Client: My target is a SAV-6107-like HEPN domain-containing protein from Streptomyces, possibly just one domain of it: MDHEHWLRGQRLEACRALLAAYDEYAIAASMLTRALEREVEGSRDIGHAFGQAVSAFRNAYWQVRLVGSADVREHASRLRRHFEDHKDCVDQWLDAVLSMQGATIASARAEEERLRVQLGELHDAFMETASRAVSERPANA

The starting binder is a nanobody: DVQLQESGGGLVQAGGSLRLSCAASGSIDSFNAVGWWRQAPGKEREFVARITKKGDILLADSVKGRFTISIDSAENTLALQMNRLKPEDTAVYYCFALKYFVYWGQGTQVTVSS

Modelled complex:
């Protein structure tokens, strides 16, 4: 197996893993935010799933950093930053619900919606970049 | 699972002081926030105070100026110093720890006699 074939295999797997981790994060986050919209903390199972999804995303991002092309790493980096912002907003919303901070609840809910839209846009941009990078043949190898 | 255990509750006369402690089985510094709720008989539970990992403190308006919340990292405990206690502070006090969901303690009774 030549180096080009091996590297494309590693890049495909790293990109696939990050996209899968994003999907699981989006599902887990939506289950938690649905509870927060009702001004209650989520169940233990919902919170545990959210924490696992956070960890899994971070691990998958690291694999992209190890093997990704420069363009893929750059788009993954932007996705990672917005993921962290969204996660921090959800954390803040949960704190506000638990500490009964009404004004903070309203602002966190609005900010989560804004960040969720932005995160989705960056996910789509990463998917397009990853699809091009994995599909492209190396120039005259 | 994290276990939380409150201590320091008891009976005190109005105007007195008590210090509650909450011991955690895991590192208390690992949580996003730790704090206190209370519930008086026949009433809905009520937020009292919390401190975040970054050190941001929030106190309920009803206890501002009288209660202080702190973490002792060396002892791995959360504390609530309660001064100028009033009969309306009578409740079961629960510590909590937040990391994606909430861990609750068993509660400690505080009774303030008039």
């Amino acid at each position: 197996m030549d180096h080009e074939h091996w590297l494309r295999g590693q890049r495909l797997e790293a990109c696939r893993a990050l996209l899968a981790a994003y999907d699981e994060y989006a599902i887990a986050a939506s289950m938690l935010t649905r509870a927060l919209e009702r001004e209650v903390e989520g169940s233990r199972d919902i919170g545990h799933a959210f924490g696992q999804a956070v960890s899994a995303f971070r691990n998958a991002y690291w694999q992209v950093r190890l093997v990704g092309s420069a363009d893929v790493r750059e788009h993954a980096s932007r996705l990672r930053r917005h993921f962290e912002d969204h996660k921090d907003c959800v954390d803040q919303w949960l704190d506000a619900v638990l500490s009964m901070q009404g004004a903070t609840i309203a602002s966190a809910r609005a900010e989560e919606e804004r960040l969720r839209v932005q995160l989705g846009e960056l996910h789509d941009a990463f998917m397009e970049t990853a699809s091009r990078a994995v599909s492209e043949r190396p120039a005259n190898a | 699972d994290v276990q939380l255990q409150e201590s320091g509750g008891g009976l005190v006369q109005a105007g007195g002081s008590l210090r509650l402690s909450c011991a955690a089985s895991g590192s208390i510094d690992s949580f996003n926030a730790v704090g206190w709720w209370r519930q008086a008989p026949g009433k809905e539970r009520e937020f009292v105070a919390r401190i975040t990992k970054k050190g941001d403190i929030l106190l309920a308006d009803s206890v501002k100026g009288r209660f202080t919340i702190s973490i002792d990292s060396a002892e791995n405990t959360l504390a609530l110093q309660m001064n100028r206690l009033k009969p309306e502070d009578t409740a079961v006090y629960y510590c909590f720890a937040l990391k994606y969901f909430v861990y609750w303690g068993q509660g400690t009774q505080v009774t303030v006699s008039s």

Where does it sit on the target?

Consultant: On a mostly helical surface. One stretch of the target supplies R44, G47, H48, F50 and G51, and another supplies K87, D91, L94, D95, L98 and S99, with E41, M100 and Q101 in loops. The nanobody meets them mainly through CDR3, helped by CDR2 and the framework. Every structure and binding outcome here comes from computation, not experiment. Numbering is sequential along each chain rather than by an antibody scheme, and both chains begin with an L98.

Client: What happens with Y to N at position 100, in the binder's CDR3?

Consultant: That replacement is predicted to impair binding. Y100 lies against target F50 and G51, whereas the mutant cannot be placed with confidence. Glycine leaves a flat patch on a helix that a ring can cover, and asparagine is probably too small and polar for the job. The starting design remains the running best.

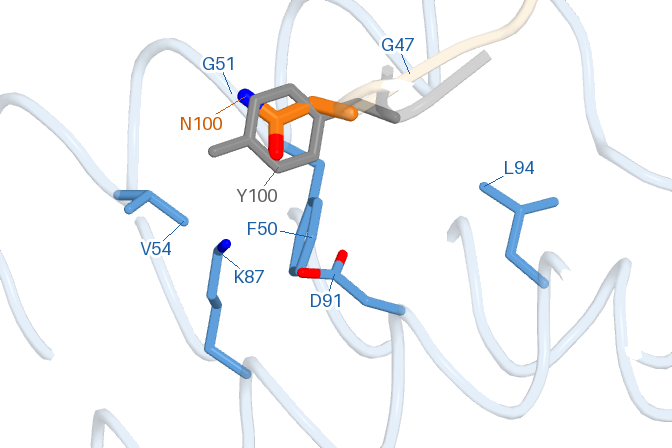
Y to N at position 100, with the old side chain in gray, the new one in orange, and target residues including F50 and G51 in blue. These views use one predicted model apiece and draw its polar contacts as dashes; the text goes by what most predictions agree on, which may be fewer bonds.

Client: And F to Y at position 96, also in CDR3?

Consultant: This is a predicted gain, and Y96 enters the running best. Both rings rest on target L98, so the hydrophobic contact survives. The contacts don't reveal what the added hydroxyl contributes.

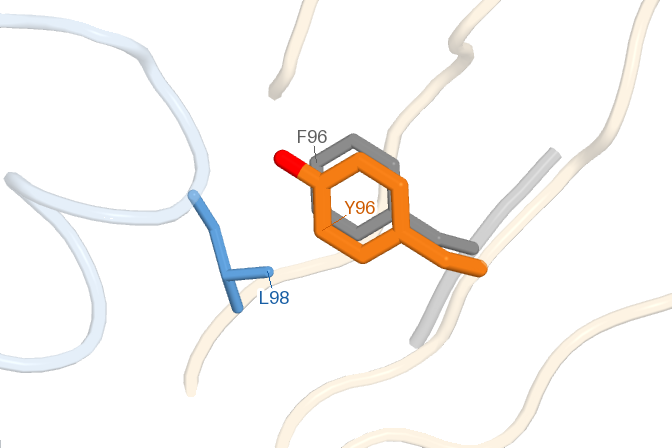
F to Y at position 96, beside target L98.

Client: From there, what about Y to T at position 96?

Consultant: A large predicted loss, so Y96 stays. Tyrosine leans on target L98, but the threonine mutant has no reliable modelled arrangement. Since phenylalanine and tyrosine both reach that leucine, I infer that a short, branched side chain leaves it poorly covered.

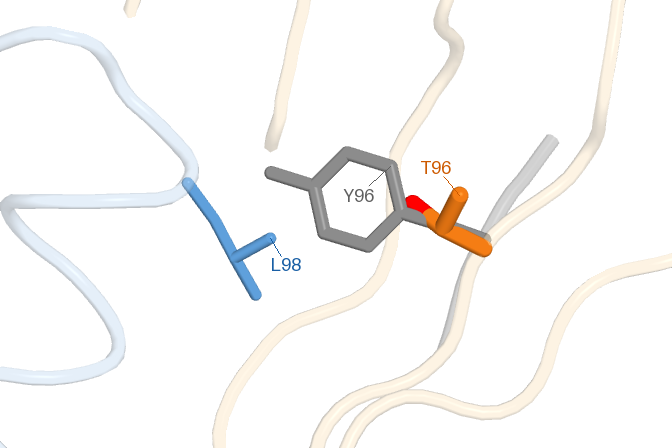
Y to T at position 96, with target L98.

Client: How does L to N at position 58, in CDR2, fare?

Consultant: It is predicted to diminish binding, and the running best keeps L58. Leucine sits against target Q101. Asparagine holds that contact and adds a hydrogen bond to the backbone of target S99. A polar group must shed water to enter an interface, and the new bond may not repay that cost.

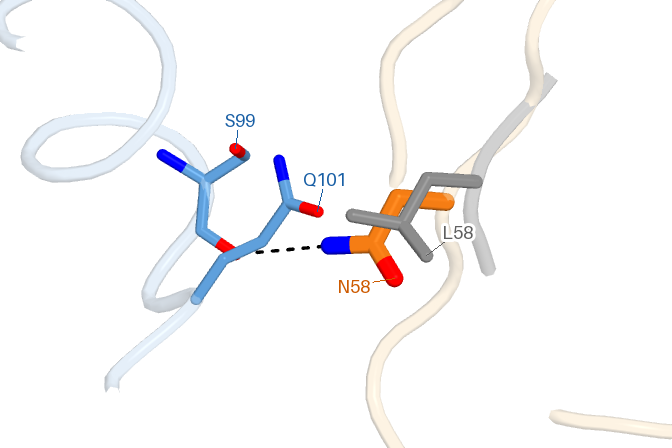
L to N at position 58, near target S99 and Q101.

Client: And L to I at position 58?

Consultant: Predicted binding is essentially unchanged. Isoleucine meets target Q101 just as leucine does. Taken with the asparagine mutant, this suggests that nonpolar character matters more here than exact branching. L58 is retained.

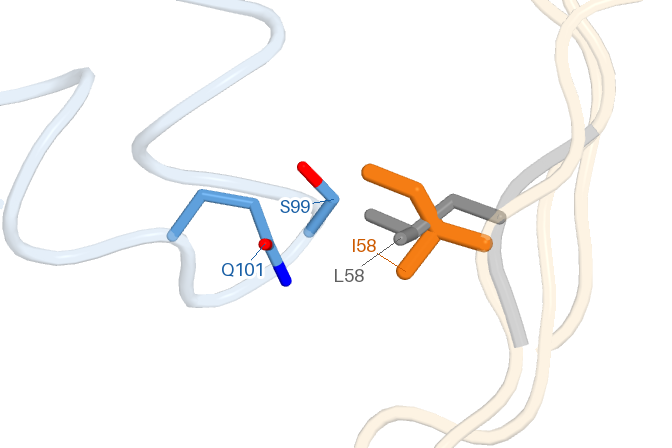
L to I at position 58, near target S99 and Q101.

Client: What does L to R at position 98, in the binder's CDR3, do?

Consultant: It is predicted to boost binding greatly. The binder's leucine lies against target L94, D95 and L98. Arginine preserves those contacts and adds salt bridges to target D91 and D95. It seems to suit both sides of this patch, with its hydrocarbon stem along the leucines and its positive tip at the aspartates. R98 joins Y96 in the running best.

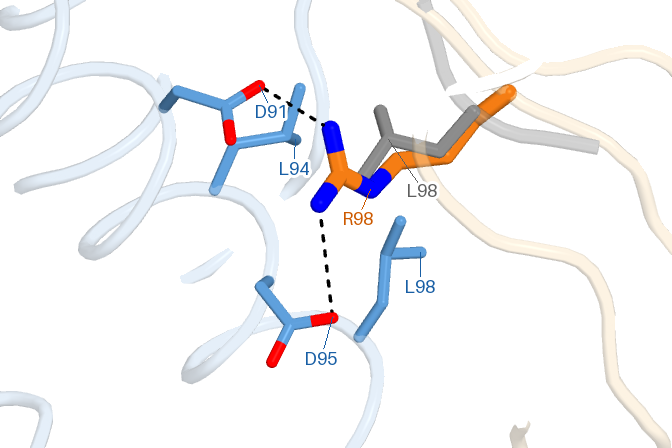
L to R at position 98, with target D91, L94, D95 and L98.

Client: What about N to Y at position 32, in CDR1?

Consultant: The prediction is neutral, so N32 stays. Asparagine forms a hydrogen bond with target D91, while tyrosine only grazes it. That bond apparently adds little, perhaps because the binder's R98 already engages the same aspartate.

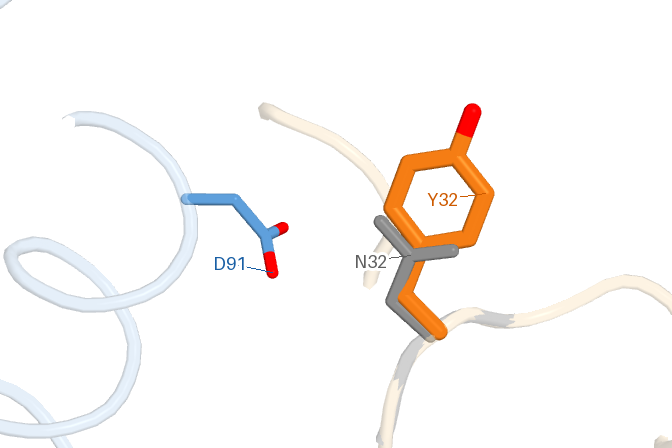
N to Y at position 32, beside target D91.

Client: And F to A at position 101, in CDR3?

Consultant: This replacement is predicted to improve binding. Alanine still contacts target R44, G47 and H48, as phenylalanine does. Elsewhere, the binder gains packing from Y96 on target L98, from Y100 on target D91 and from Y103 on target R44. Removing the bulky ring may let the surrounding loop settle closer. The running best now carries Y96, R98 and A101.

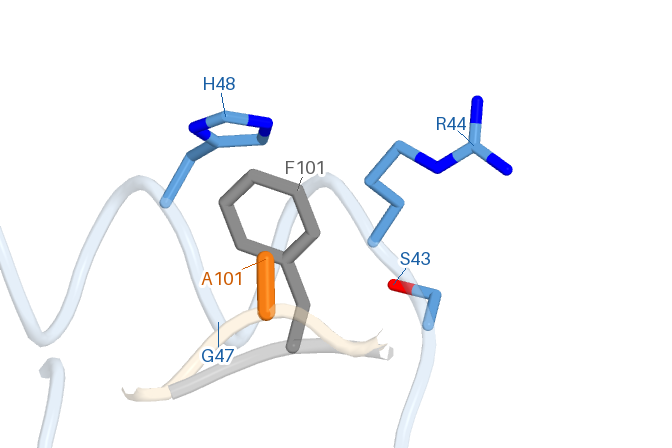
F to A at position 101, with target S43, R44, G47 and H48.

Client: Next door in CDR3, how does V to R at position 102 turn out?

Consultant: It is predicted to impair binding severely. Valine nestles against target E41 and L98. Arginine touches both and forms a salt bridge with E41, but the binder's W104 loses its hydrogen bond to that glutamate, and both Y96 and W104 come away from target L98. The long side chain probably crowds its neighbours, costing more than the charge pair returns. V102 is kept.

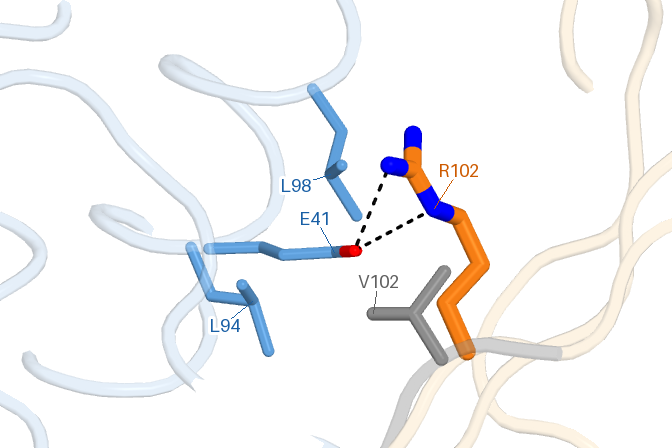
V to R at position 102, with target E41, L94 and L98.

Client: What about R to N at position 98?

Consultant: That gives a predicted loss. Asparagine still meets target L94 and L98, but arginine's salt bridges to D91 and D95 disappear. The binder also loses the hydrogen bond from N32 to target D91 and the contact of W104 with target L98. A short, neutral amide seems a poor substitute for a long, charged side chain, and R98 stays.

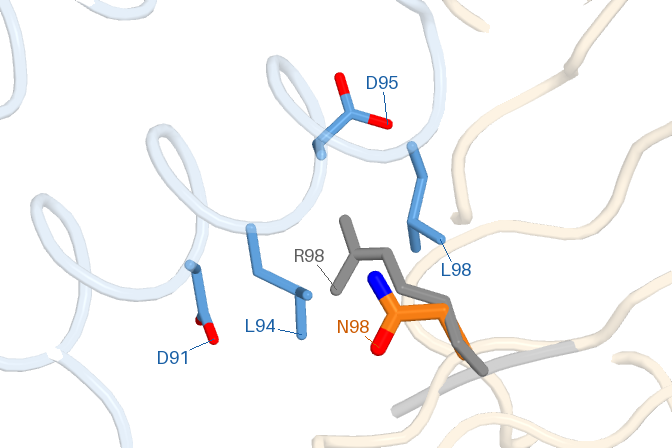
R to N at position 98, with target D91, L94, D95 and L98.

Client: And Y to Q at position 100?

Consultant: Glutamine is predicted to diminish binding. In the running best, Y100 spans target G47, F50, G51, K87 and D91, linking both helical stretches. Glutamine reaches only G47 and F50. As with asparagine here, the likely shortfall is the missing broad ring, so Y100 remains.

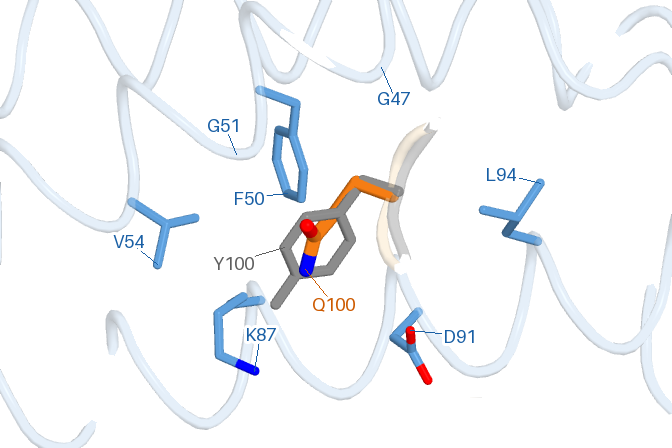
Y to Q at position 100, with target residues including G47, F50, G51, K87 and D91.

Client: What does K to R at position 99, in CDR3, do?

Consultant: It makes no appreciable difference to predicted binding. Either side chain merely brushes target D91 and L94. The charge is conserved and neither engages closely, which probably explains the indifference. The running best keeps K99.

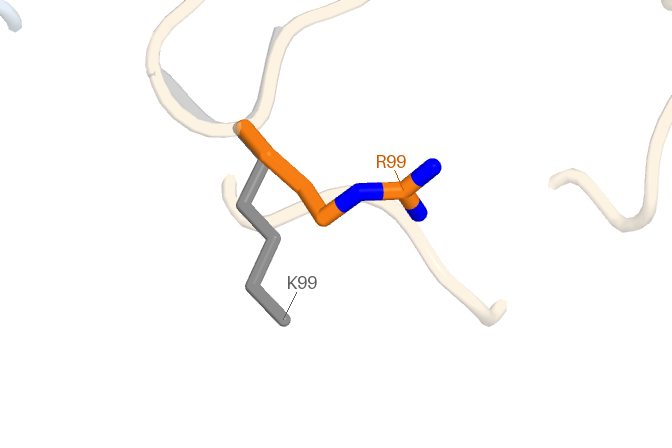
K to R at position 99, with no target residue near enough to be drawn.

Client: How about R to S at position 98?

Consultant: This mutant is predicted to impair binding and is set aside. Serine makes only glancing contact with target L94 and L98 and cannot replace the salt bridges to D91 and D95. The binder's W104 also slips off target L98. Leucine, asparagine and serine all trail arginine, which points to a need for both reach and positive charge.

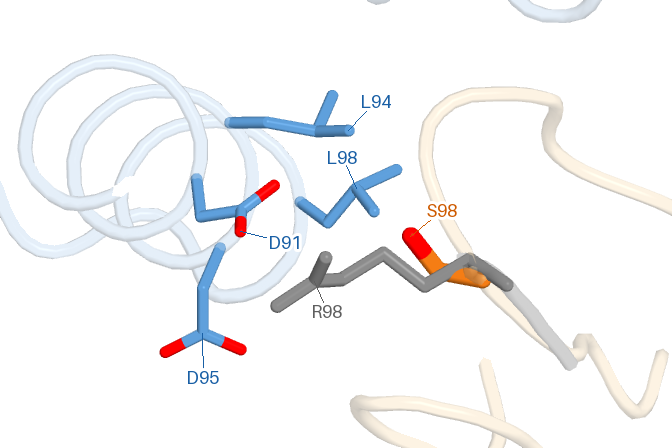
R to S at position 98, with target D91, L94, D95 and L98.

Client: And A to L at position 33, in CDR1?

Consultant: The result is a predicted loss. Alanine hardly reaches target D95. Leucine presses against it, and the binder's R98 loses both its packing and its salt bridge there. The larger residue appears to displace a better partner for the aspartate, so A33 stays.

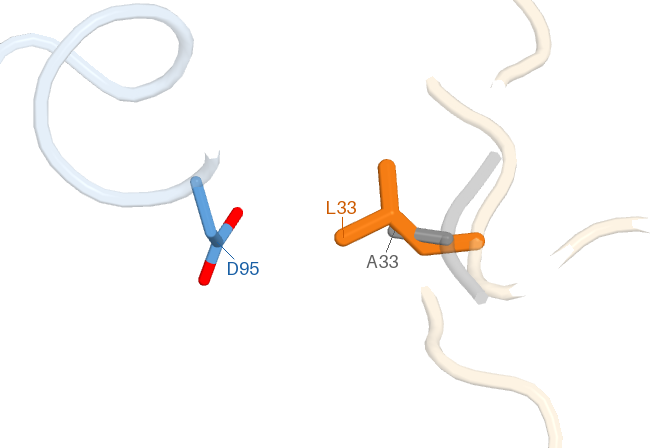
A to L at position 33, beside target D95.

Client: What happens with Y to W at position 100?

Consultant: Predicted binding holds about level. Tryptophan shares tyrosine's contacts with target G47, F50, G51 and K87, and trades D91 for V54. Since both amides fare worse, a large aromatic face looks like the important feature. Y100 is retained.

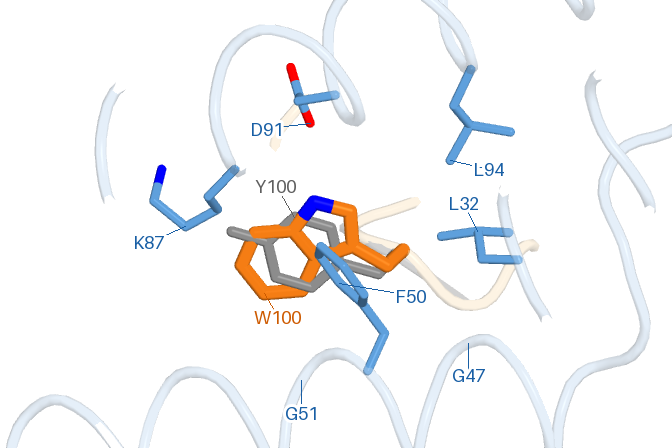
Y to W at position 100, with target residues including G47, F50, G51, K87 and D91.

Client: Which design comes out best overall?

Consultant: The one combining F to Y at position 96, L to R at position 98 and F to A at position 101. It shows a large predicted gain over the start, and its interface is modelled with confidence. Its sequence is: DVQLQESGGGLVQAGGSLRLSCAASGSIDSFNAVGWWRQAPGKEREFVARITKKGDILLADSVKGRFTISIDSAENTLALQMNRLKPEDTAVYYCYARKYAVYWGQGTQVTVSS

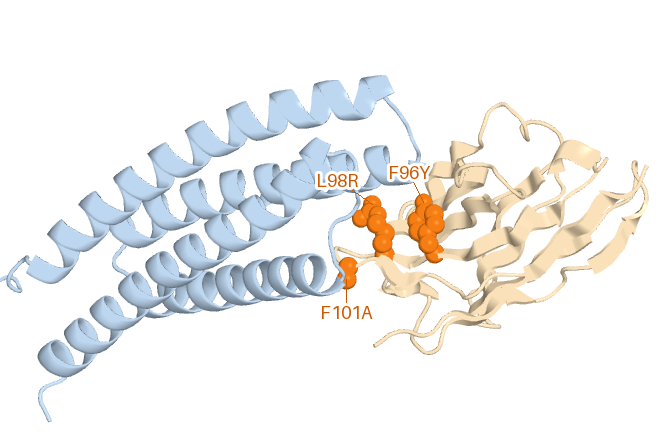
The whole final complex, with the target in pale blue, the binder in pale orange and the side chains that differ from the start as orange spheres.

Client: So what does this target want from a binder?

Consultant: The predictions favor an interface carried by CDR3. They prefer arginine at binder position 98, facing target D91 and D95, and a broad aromatic, tyrosine or tryptophan, at 100, over target G47, F50 and G51. At 96 they favor a ring against target L98, with tyrosine ahead of phenylalanine. Binder W37, V102 and W104 also surround that leucine. Compact side chains are preferred at 33, 101 and 102, and a nonpolar one at 58, while 32 and 99 tolerate the replacements tried.

They disfavor small or polar substitutes for the rings at 96 and 100, neutral residues at 98, and added bulk at 33 or 102. A new hydrogen bond or salt bridge does not guarantee a predicted gain, especially when neighbouring residues give up their own contacts in exchange.